The target is a YbaB/EbfC DNA-binding family protein from Tsukamurella.

Target sequence: MSIATSTNGGLRVRANDQGTPLQITIEPGELRREPQELANAIVRLCAEAATSAGLARRAELERAGVAEPVLRALRLPEPPPRTPSAVVDEGIDSWLRRG

Starting antibody Fv, with VH and VL each numbered sequentially: VH: QVQLVQSGAEVKKPGASVKVSCKASGYTFTSYVMHWVRQAPGQGLEWMGFIFAYNGAIKYNEKFKGKATMTSDTSASTAYMELSSLRSDDTAVYYCARETSSHDSVLDYWGQGTTVTVSS VL: DIVMTQSPSTLSASVGDRVTITCKASQSIGSSLAWYQQKPGKAPKLLISDASTLESGVPSRFSGSGSGTEFTLTISSLQPDDFATYFCQQTFQIPATFGQGTKLEIK

Backbone model:
């Protein structure tokens, strides 16, 4: 399962490995929010949980050798850009820093 | 194997601060909510709050707002709790505990505990 | 806050006995209740979640039941390894409060 949690900890969504929300938790204090604002926050958390589930599934398929074009055809999310140059950053970054 | 290893026992004077660490291994640190629970000598368990390292979501028991500060270092797979302005009634064993993937607030793995003793 | 009240506070029993520990919630919590065992000097160990779901590796002599406001932990045939303090915890809402504990002493 994948989890998304609001920053104040009052809203949580648990999703299955397909990204389907299975559980939504609303702490009582959250019920004092405007109803539409609360609903929008829950929708955002559902989307976050689905993205997290998709990232986990993508990592699984990559370990199994599934090629990038197939991953895109499945509409799996791409991880945020990493710094692939991190392997060289210690040397090159020192050179590029001025000051 | 899931493991939570906490920092060693601390003896502090009133007014001081202490920072307890909880190093996680054997699972993806950012995929699970971490809780803190305390136990005063001879007493029961008291829920203090949780932190979710994925996005930094934090919830405190109201009783501990202003006393406890929870943080995490994702690159070190470590959760921290700092207690400020210590008093003698802060003397307790402090536990980190991992929330299960299936149920809110159910704690399936616990650290060994860190004893904090506050004496004048 | 939801107050969790355990009874009895202390229980003495012999090996082989059936024992029952009760936990009451100050409001309905559905089935959102966990049970923990704690031995002296050790961290708590999860026994039961969701009122009745036995955690993997926990002996089958442990069982949980209840819903709403009243819950029980039962040990069907007490073993020497079972002397400990037992805590219930409501997992319905934050703060996720614990009962005060029941110390089980084996004669």
């Amino acid at each position: 399962m994948s989890i998304a949690t609001s920053t104040n900890g009052g809203l949580r969504v648990r999703a299955n490995d397909q990204g389907t929300p299975l559980q939504i938790t609303i702490e009582p204090g959250e019920l004092r929010r405007e109803p539409q604002e609360l609903a929008n926050a829950i929708v955002r958390l559902c989307a976050e949980a689905a993205t997290s589930a998709g990232l986990a599934r993508r990592a699984e398929l990559e370990r199994a050798g599934v090629a990038e074009p197939v991953l895109r055809a499945l509409r799996l999310p791409e991880p945020p850009p990493r710094t692939p140059s991190a392997v060289v950053d210690e040397g090159i970054d020192s050179w590029l820093r001025r000051g | 194997q899931v493991q939570l290893v906490q920092s060693g026992a601390e003896v502090k004077k009133p007014g001081a601060s202490v920072k307890v660490s909880c190093k996680a291994s054997g699972y993806t640190f950012t995929s699970y909510v971490m809780h803190w629970v305390r136990q005063a000598p001879g007493q029961g368990l008291e829920w203090m709050g949780f932190i979710f390292a994925y996005n930094g979501a934090i919830k405190y028991n109201e009783k501990f707002k202003g006393k406890a500060t929870m943080t995490s270092d994702t690159s070190a797979s470590t959760a921290y709790m700092e207690l400020s302005s210590l008093r003698s009634d802060d003397t307790a064993v402090y536990y980190c505990a991992r929330e299960t993937s299936s149920h809110d607030s159910v704690l399936d793995y616990w650290g060994q505990g860190t004893t904090v003793t506050v004496s004048s | 806050d939801i107050v969790m009240t355990q009874s009895p506070s202390t229980l003495s029993a012999s090996v082989g006995d059936r024992v029952t520990i009760t936990c009451k919630a100050s409001q309905s919590i559905g089935s959102s209740l966990a049970w923990y065992q704690q031995k002296p000097g050790k961290a708590p160990k999860l026994l039961i979640s969701d009122a009745s779901t036995l955690e993997s590796g926990v002996p089958s002599r442990f069982s949980g039941s209840g819903s709403g406001t009243e819950f029980t932990l039962t040990i069907s045939s007490l073993q020497p390894d079972d002397f400990a303090t037992y805590f219930c915890q409501q997992t319905f809402q934050i703060p996720a409060t614990f009962g005060q504990g029941t110390k089980l002493e084996i004669k």

Nothing here is measured: all structures and binding effects are computational predictions.

## Variant 1

What does VH F52Y do to target engagement? It is predicted to weaken it. In CDR-H2, Phe52 rests against target Ile3 and Thr5, whereas the tyrosine version cannot be placed reliably. The added hydroxyl may be unwelcome on this largely nonpolar patch.

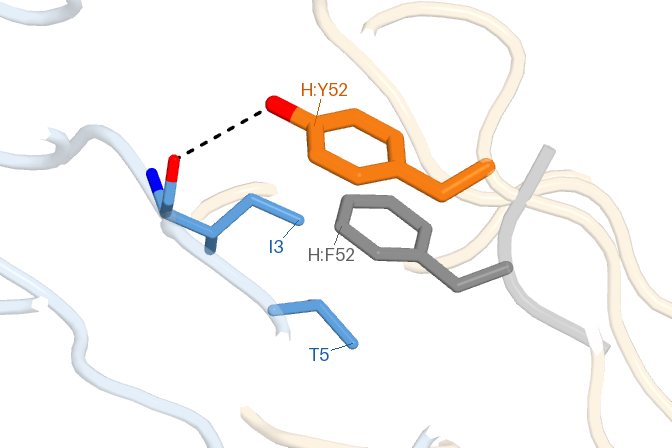
VH F52Y beside target Ile3 and Thr5, with the old side chain gray, the new one orange and target residues blue. These views use one predicted model apiece and draw its polar contacts as dashes; a bond that most other predictions lack is treated as absent in the text.

## Variant 2

Is VH S101W an upgrade or a downgrade? A large predicted downgrade. The backbone of Ser101, in CDR-H3, hydrogen-bonds to target Arg14. With tryptophan, no dependable binding arrangement emerges, perhaps because the broad, rigid ring does not fit.

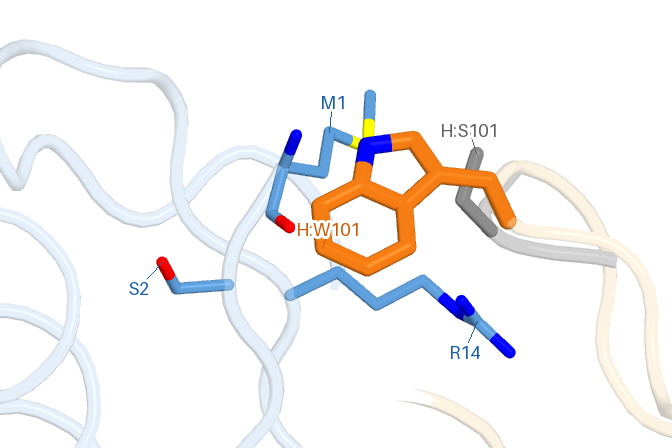
VH S101W overlaid on the earlier pose, near target Met1, Ser2 and Arg14.

## Variant 3

Does VH F50Y+I58Q+E99Y with VL Q93L make a better binder? No, a far worse one is predicted, with no clear pose. Originally, VH Phe50 meets target Gly9 and Arg12, VH Ile58 bonds to target Thr7 backbone to backbone, and VL Gln93 touches target Pro28. Losing VH Glu99's salt bridges to target Arg12 and Arg14 looks costly, but that mutation is not tested alone.

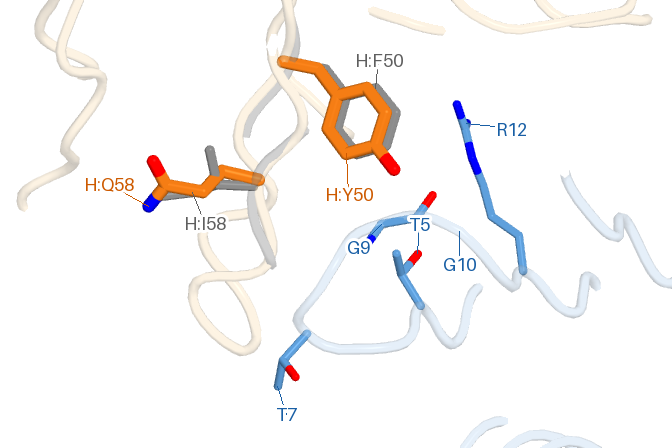
VH F50Y+I58Q overlaid on the earlier pose, near target Thr7, Gly9 and Arg12.

## Variant 4

After VH F50W+F52Q+N55L+S102E, how well does the antibody bind? Much less well, by prediction, and its placement is uncertain. VH Gln52 lacks the ring that covered target Ile3 and Thr5, and VH Leu55 cannot repeat asparagine's hydrogen bond to the Thr5 backbone. Either could matter, as could the other mutations.

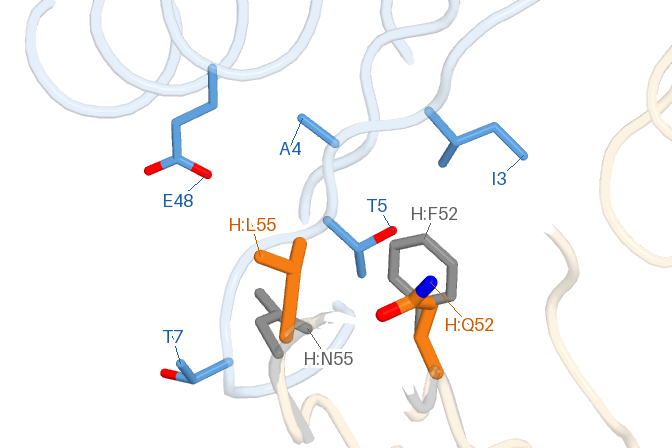
VH F52Q+N55L overlaid on the earlier pose, near target Ile3, Thr5 and Thr7.

## Variant 5

How does VH F50A with VL I94Y affect engagement? Predicted engagement falls sharply. Alanine removes the ring lying against target Gly9 and Arg12, while tyrosine enlarges a CDR-L3 residue that contacts target Glu27 through packing and a backbone hydrogen bond. Without a trustworthy structure or separate tests, neither takes the blame alone.

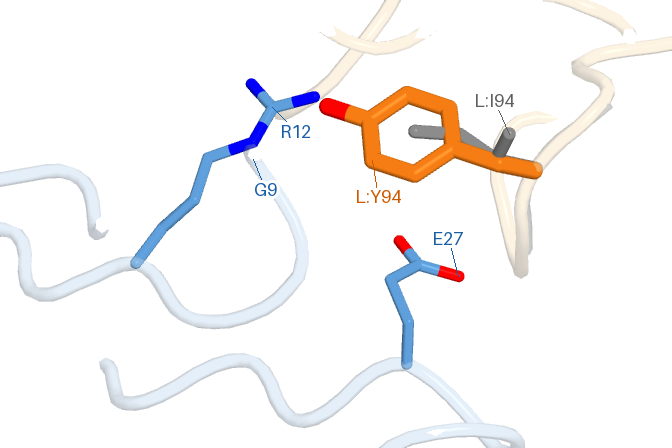
VL I94Y overlaid on the earlier pose, near target Gly9, Arg12 and Glu27.

## Variant 6

For binding, is VH S102W a step up or down? A long step down in the prediction. VH Ser102 only grazes target Met1, Arg14 and Gln23, and the tryptophan version finds no convincing pose. Light contact need not mean there is room for a large ring.

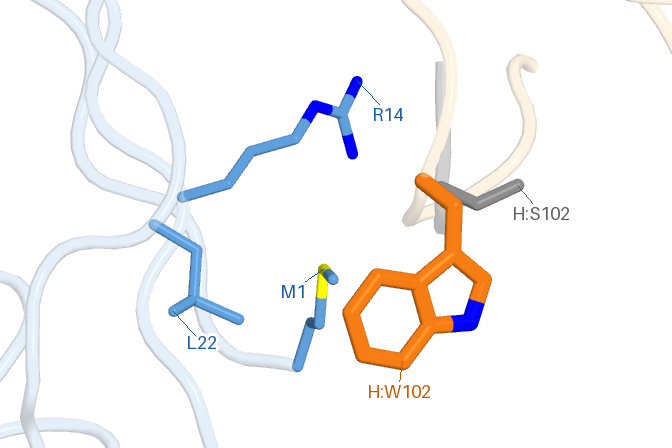
VH S102W overlaid on the earlier pose, near target Met1, Arg14 and Leu22.

## Variant 7

Does VH V33I make a better binder? Yes, it is predicted to. In CDR-H1, Val33 scarcely reaches target Arg12, but isoleucine packs against it as the pose shifts. One extra carbon plausibly closes a small gap. This variant replaces the start as the running best.

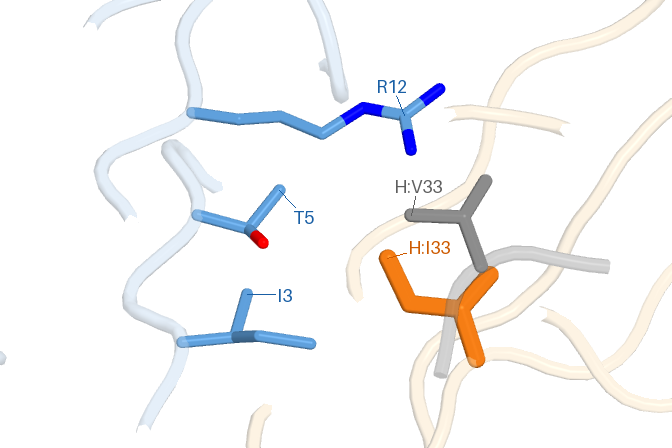
VH V33I beside target Ile3, Thr5 and Arg12.

## Variant 8

How well does the running best bind after VH N55D+T100I+D104I+S105A? Far less well, the calculation says, with no settled pose. VH Asp104 had formed salt bridges with target Arg12 and Arg14 and a hydrogen bond with Thr25, none of which an isoleucine side chain can supply. That is a likely cause, though the other mutations also alter residues facing target Thr5, Arg14 and Arg12.

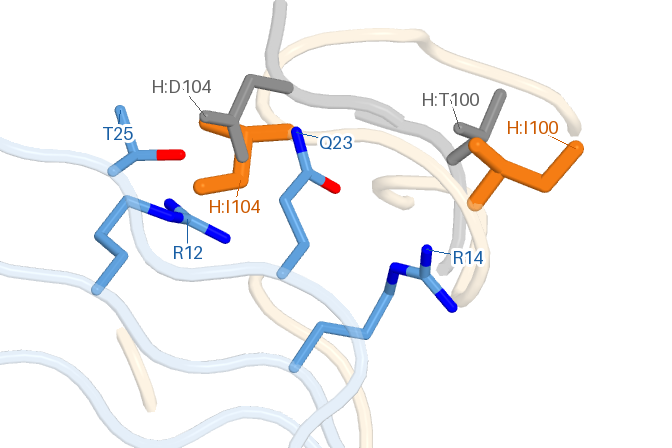
VH T100I+D104I beside target Arg12, Arg14, Gln23 and Thr25.

## Variant 9

What follows for engagement from VH H103G? It is expected to be much weaker. In the running best, VH His103 only brushes target Arg14, so its contacts do not explain the drop. The variant has no reliable pose, and glycine may leave CDR-H3 too flexible.

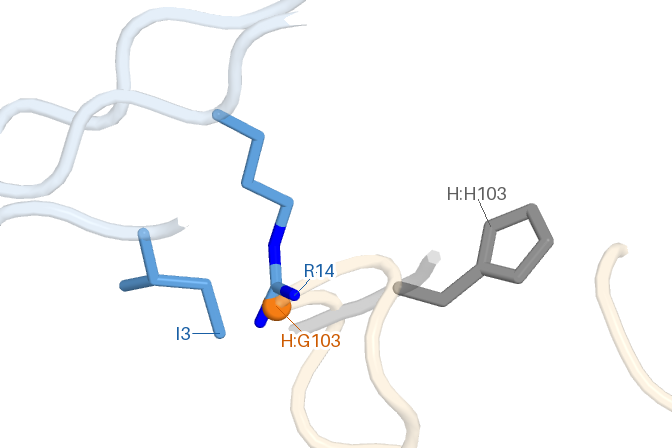
VH H103G overlaid on the earlier pose, near target Ile3 and Arg14.

## Variant 10

Is VH S105W an upgrade or a downgrade? A downgrade in predicted binding. Tryptophan presses against target Arg12, which serine hardly reached, but the pose shifts. VH Ile33 and Phe50 lose their packing against Arg12, and VH Lys59 leaves target Gly9. New contacts from VH Ile33 to target Ile3 and VH Ser101 to target Met1 apparently fail to compensate.

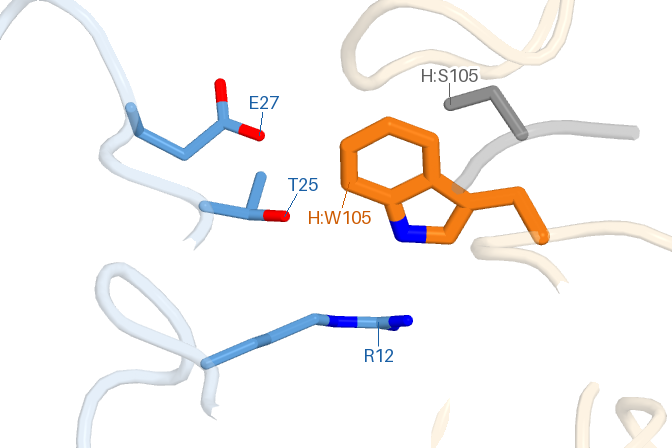
VH S105W beside target Arg12, Thr25 and Glu27.

## Variant 11

Does VH S101Q+S102F+D104W with VL I94H improve the binder? No, it is computed to be far worse, and its new contacts are uncertain. Three small CDR-H3 residues near target Arg14 grow, and the VL residue against target Glu27 changes. Crowding is possible, as is a penalty for again removing VH Asp104's charge.

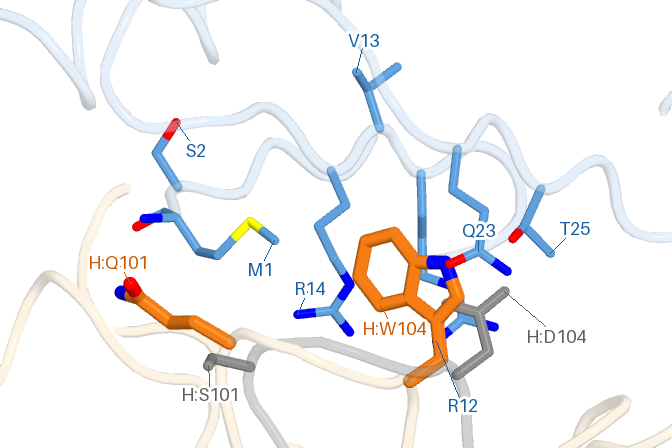
VH S101Q+D104W beside target Met1, Arg12, Arg14 and Thr25.

## Variant 12

After VH I58K+S101L, how well does the antibody bind? Better than before, by prediction. VH Leu101 keeps the backbone hydrogen bond to target Arg14 and adds nonpolar packing against Met1 and Ile3, while VH Lys58 preserves the backbone pairing with target Thr7. As the pose shifts, VH Ile33 gains target Ile3 and VL Gln93 loses target Pro28. Leucine's packing is an attractive explanation, though unproven, and both mutations are carried forward.

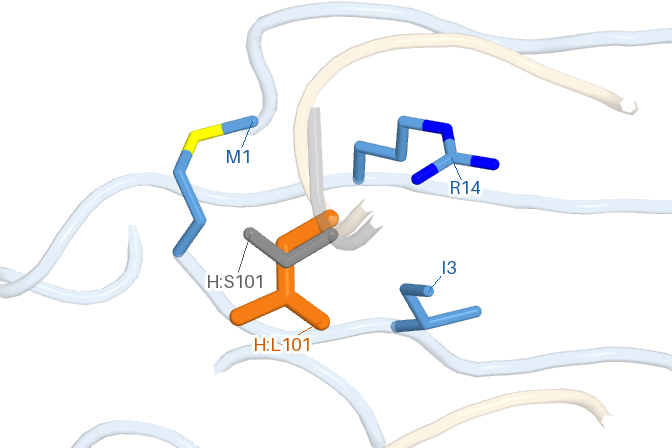
VH S101L beside target Met1, Ile3 and Arg14.

## Variant 13

What does VH K59S mean for engagement? Stronger engagement is predicted. VH Lys59 lay against target Gly9, whereas serine only skims Asn8 and Gly9. VH Ala57 gains packing against target Thr5, but target Arg12 loses VH Ile33's packing and VH Glu99's salt bridge, and target Arg14 loses a hydrogen bond to the VH His103 backbone. These contacts do not explain the gain. Ser59 joins the running best.

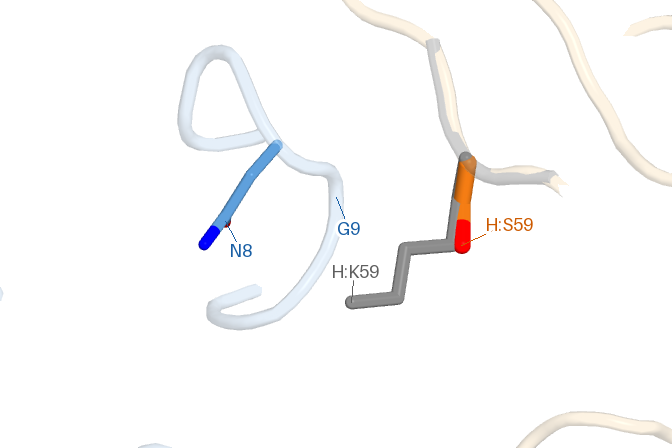
VH K59S near target Asn8 and Gly9, with the old binder overlaid on the new pose.

## Variant 14

Is VH Y54N+G56N+S59T with VL Q93H a step up or down? A step up in modelled binding. VH Asn56 hydrogen-bonds to the backbone of target Val88, where glycine had no lasting contact. VH Asn54 gives up a faint touch on target Ser52, and VH Ala57 loses target Thr5. VH Thr59 still skims target Asn8 and Gly9, and VL His93 sits against target Pro28, as glutamine could. The new hydrogen bond may help, but it is not isolated, and all four mutations are kept.

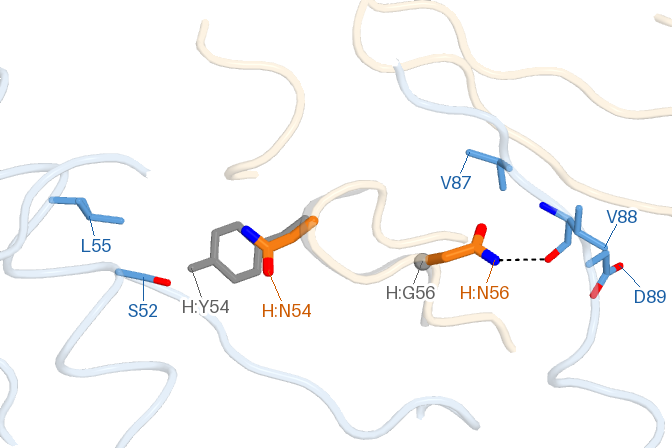
VH Y54N+G56N beside target Ser52, Val88 and Asp89.

## Variant 15

Does VH N55L+K58Y+S102V with VL H93I make a better binder? No, a much worse one is predicted, without a credible pose. In the running best, VH Lys58 also forms a salt bridge with target Asp89, which tyrosine cannot keep, and leucine again removes the VH Asn55 amide that bonds to target Thr5. Both are plausible causes, though the changes near target Arg14 and Pro28 may contribute.

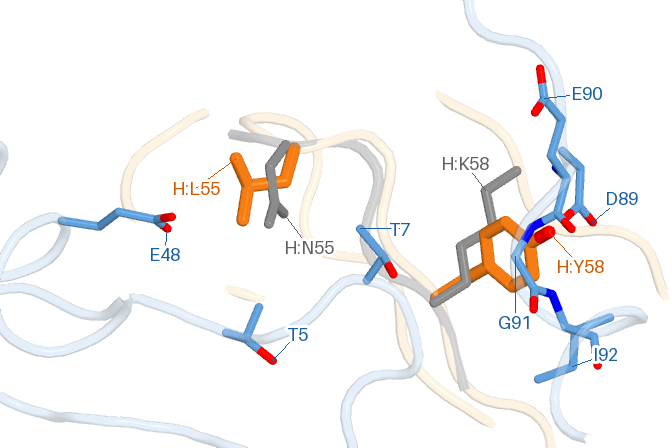
VH N55L+K58Y overlaid on the earlier pose, near target Thr5, Thr7 and Asp89.

## What the predictions favor

The overall best is variant 14, predicted to bind far better than the start. It carries VH V33I+Y54N+G56N+I58K+K59T+S101L and VL Q93H.

Its sequence: VH: QVQLVQSGAEVKKPGASVKVSCKASGYTFTSYIMHWVRQAPGQGLEWMGFIFANNNAKTYNEKFKGKATMTSDTSASTAYMELSSLRSDDTAVYYCARETLSHDSVLDYWGQGTTVTVSS VL: DIVMTQSPSTLSASVGDRVTITCKASQSIGSSLAWYQQKPGKAPKLLISDASTLESGVPSRFSGSGSGTEFTLTISSLQPDDFATYFCQQTFHIPATFGQGTKLEIK

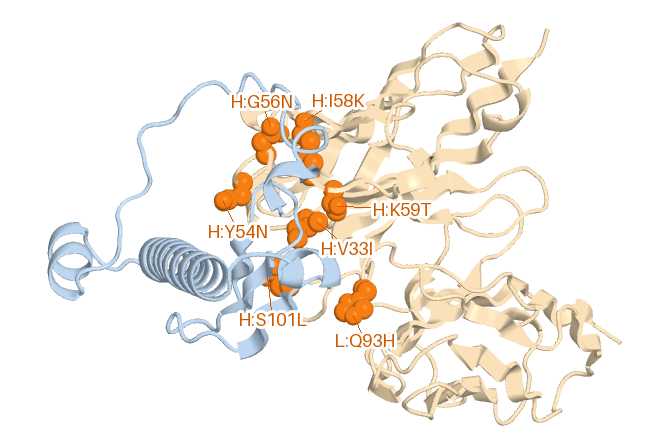
The final complex, with the target pale blue, the binder pale orange and side chains that differ from the start as orange spheres.

The predictions favor acidic CDR-H3 side chains facing the target's arginines: VH Asp104 pairs with Arg12 and Arg14, and VH Glu99 with Arg14, which the backbones of VH Thr100 and Leu101 also hold. Around them, they favor nonpolar packing, with VH Ile33, Phe52 and Leu101 covering the target's Met1, Ile3 and Thr5 patch, and VH Phe50 against target Gly9 and Arg12.

In CDR-H2, the favored design offers polar partners to the target's backbone: VH Asn55 to Thr5, VH Asn56 to Val88 and the VH Lys58 backbone to Thr7, with that lysine's charge meeting target Asp89. A small polar residue suits VH position 59. VL His93 and Ile94 cover target Pro28 and Glu27.

The predictions disfavor tryptophan at VH 101, 102 or 105, glycine at VH 103 and tyrosine at VH 52. Replacing VH Phe50, Asn55, Glu99, Asp104 or VL Ile94 also looks risky, although that evidence comes only from combined mutations.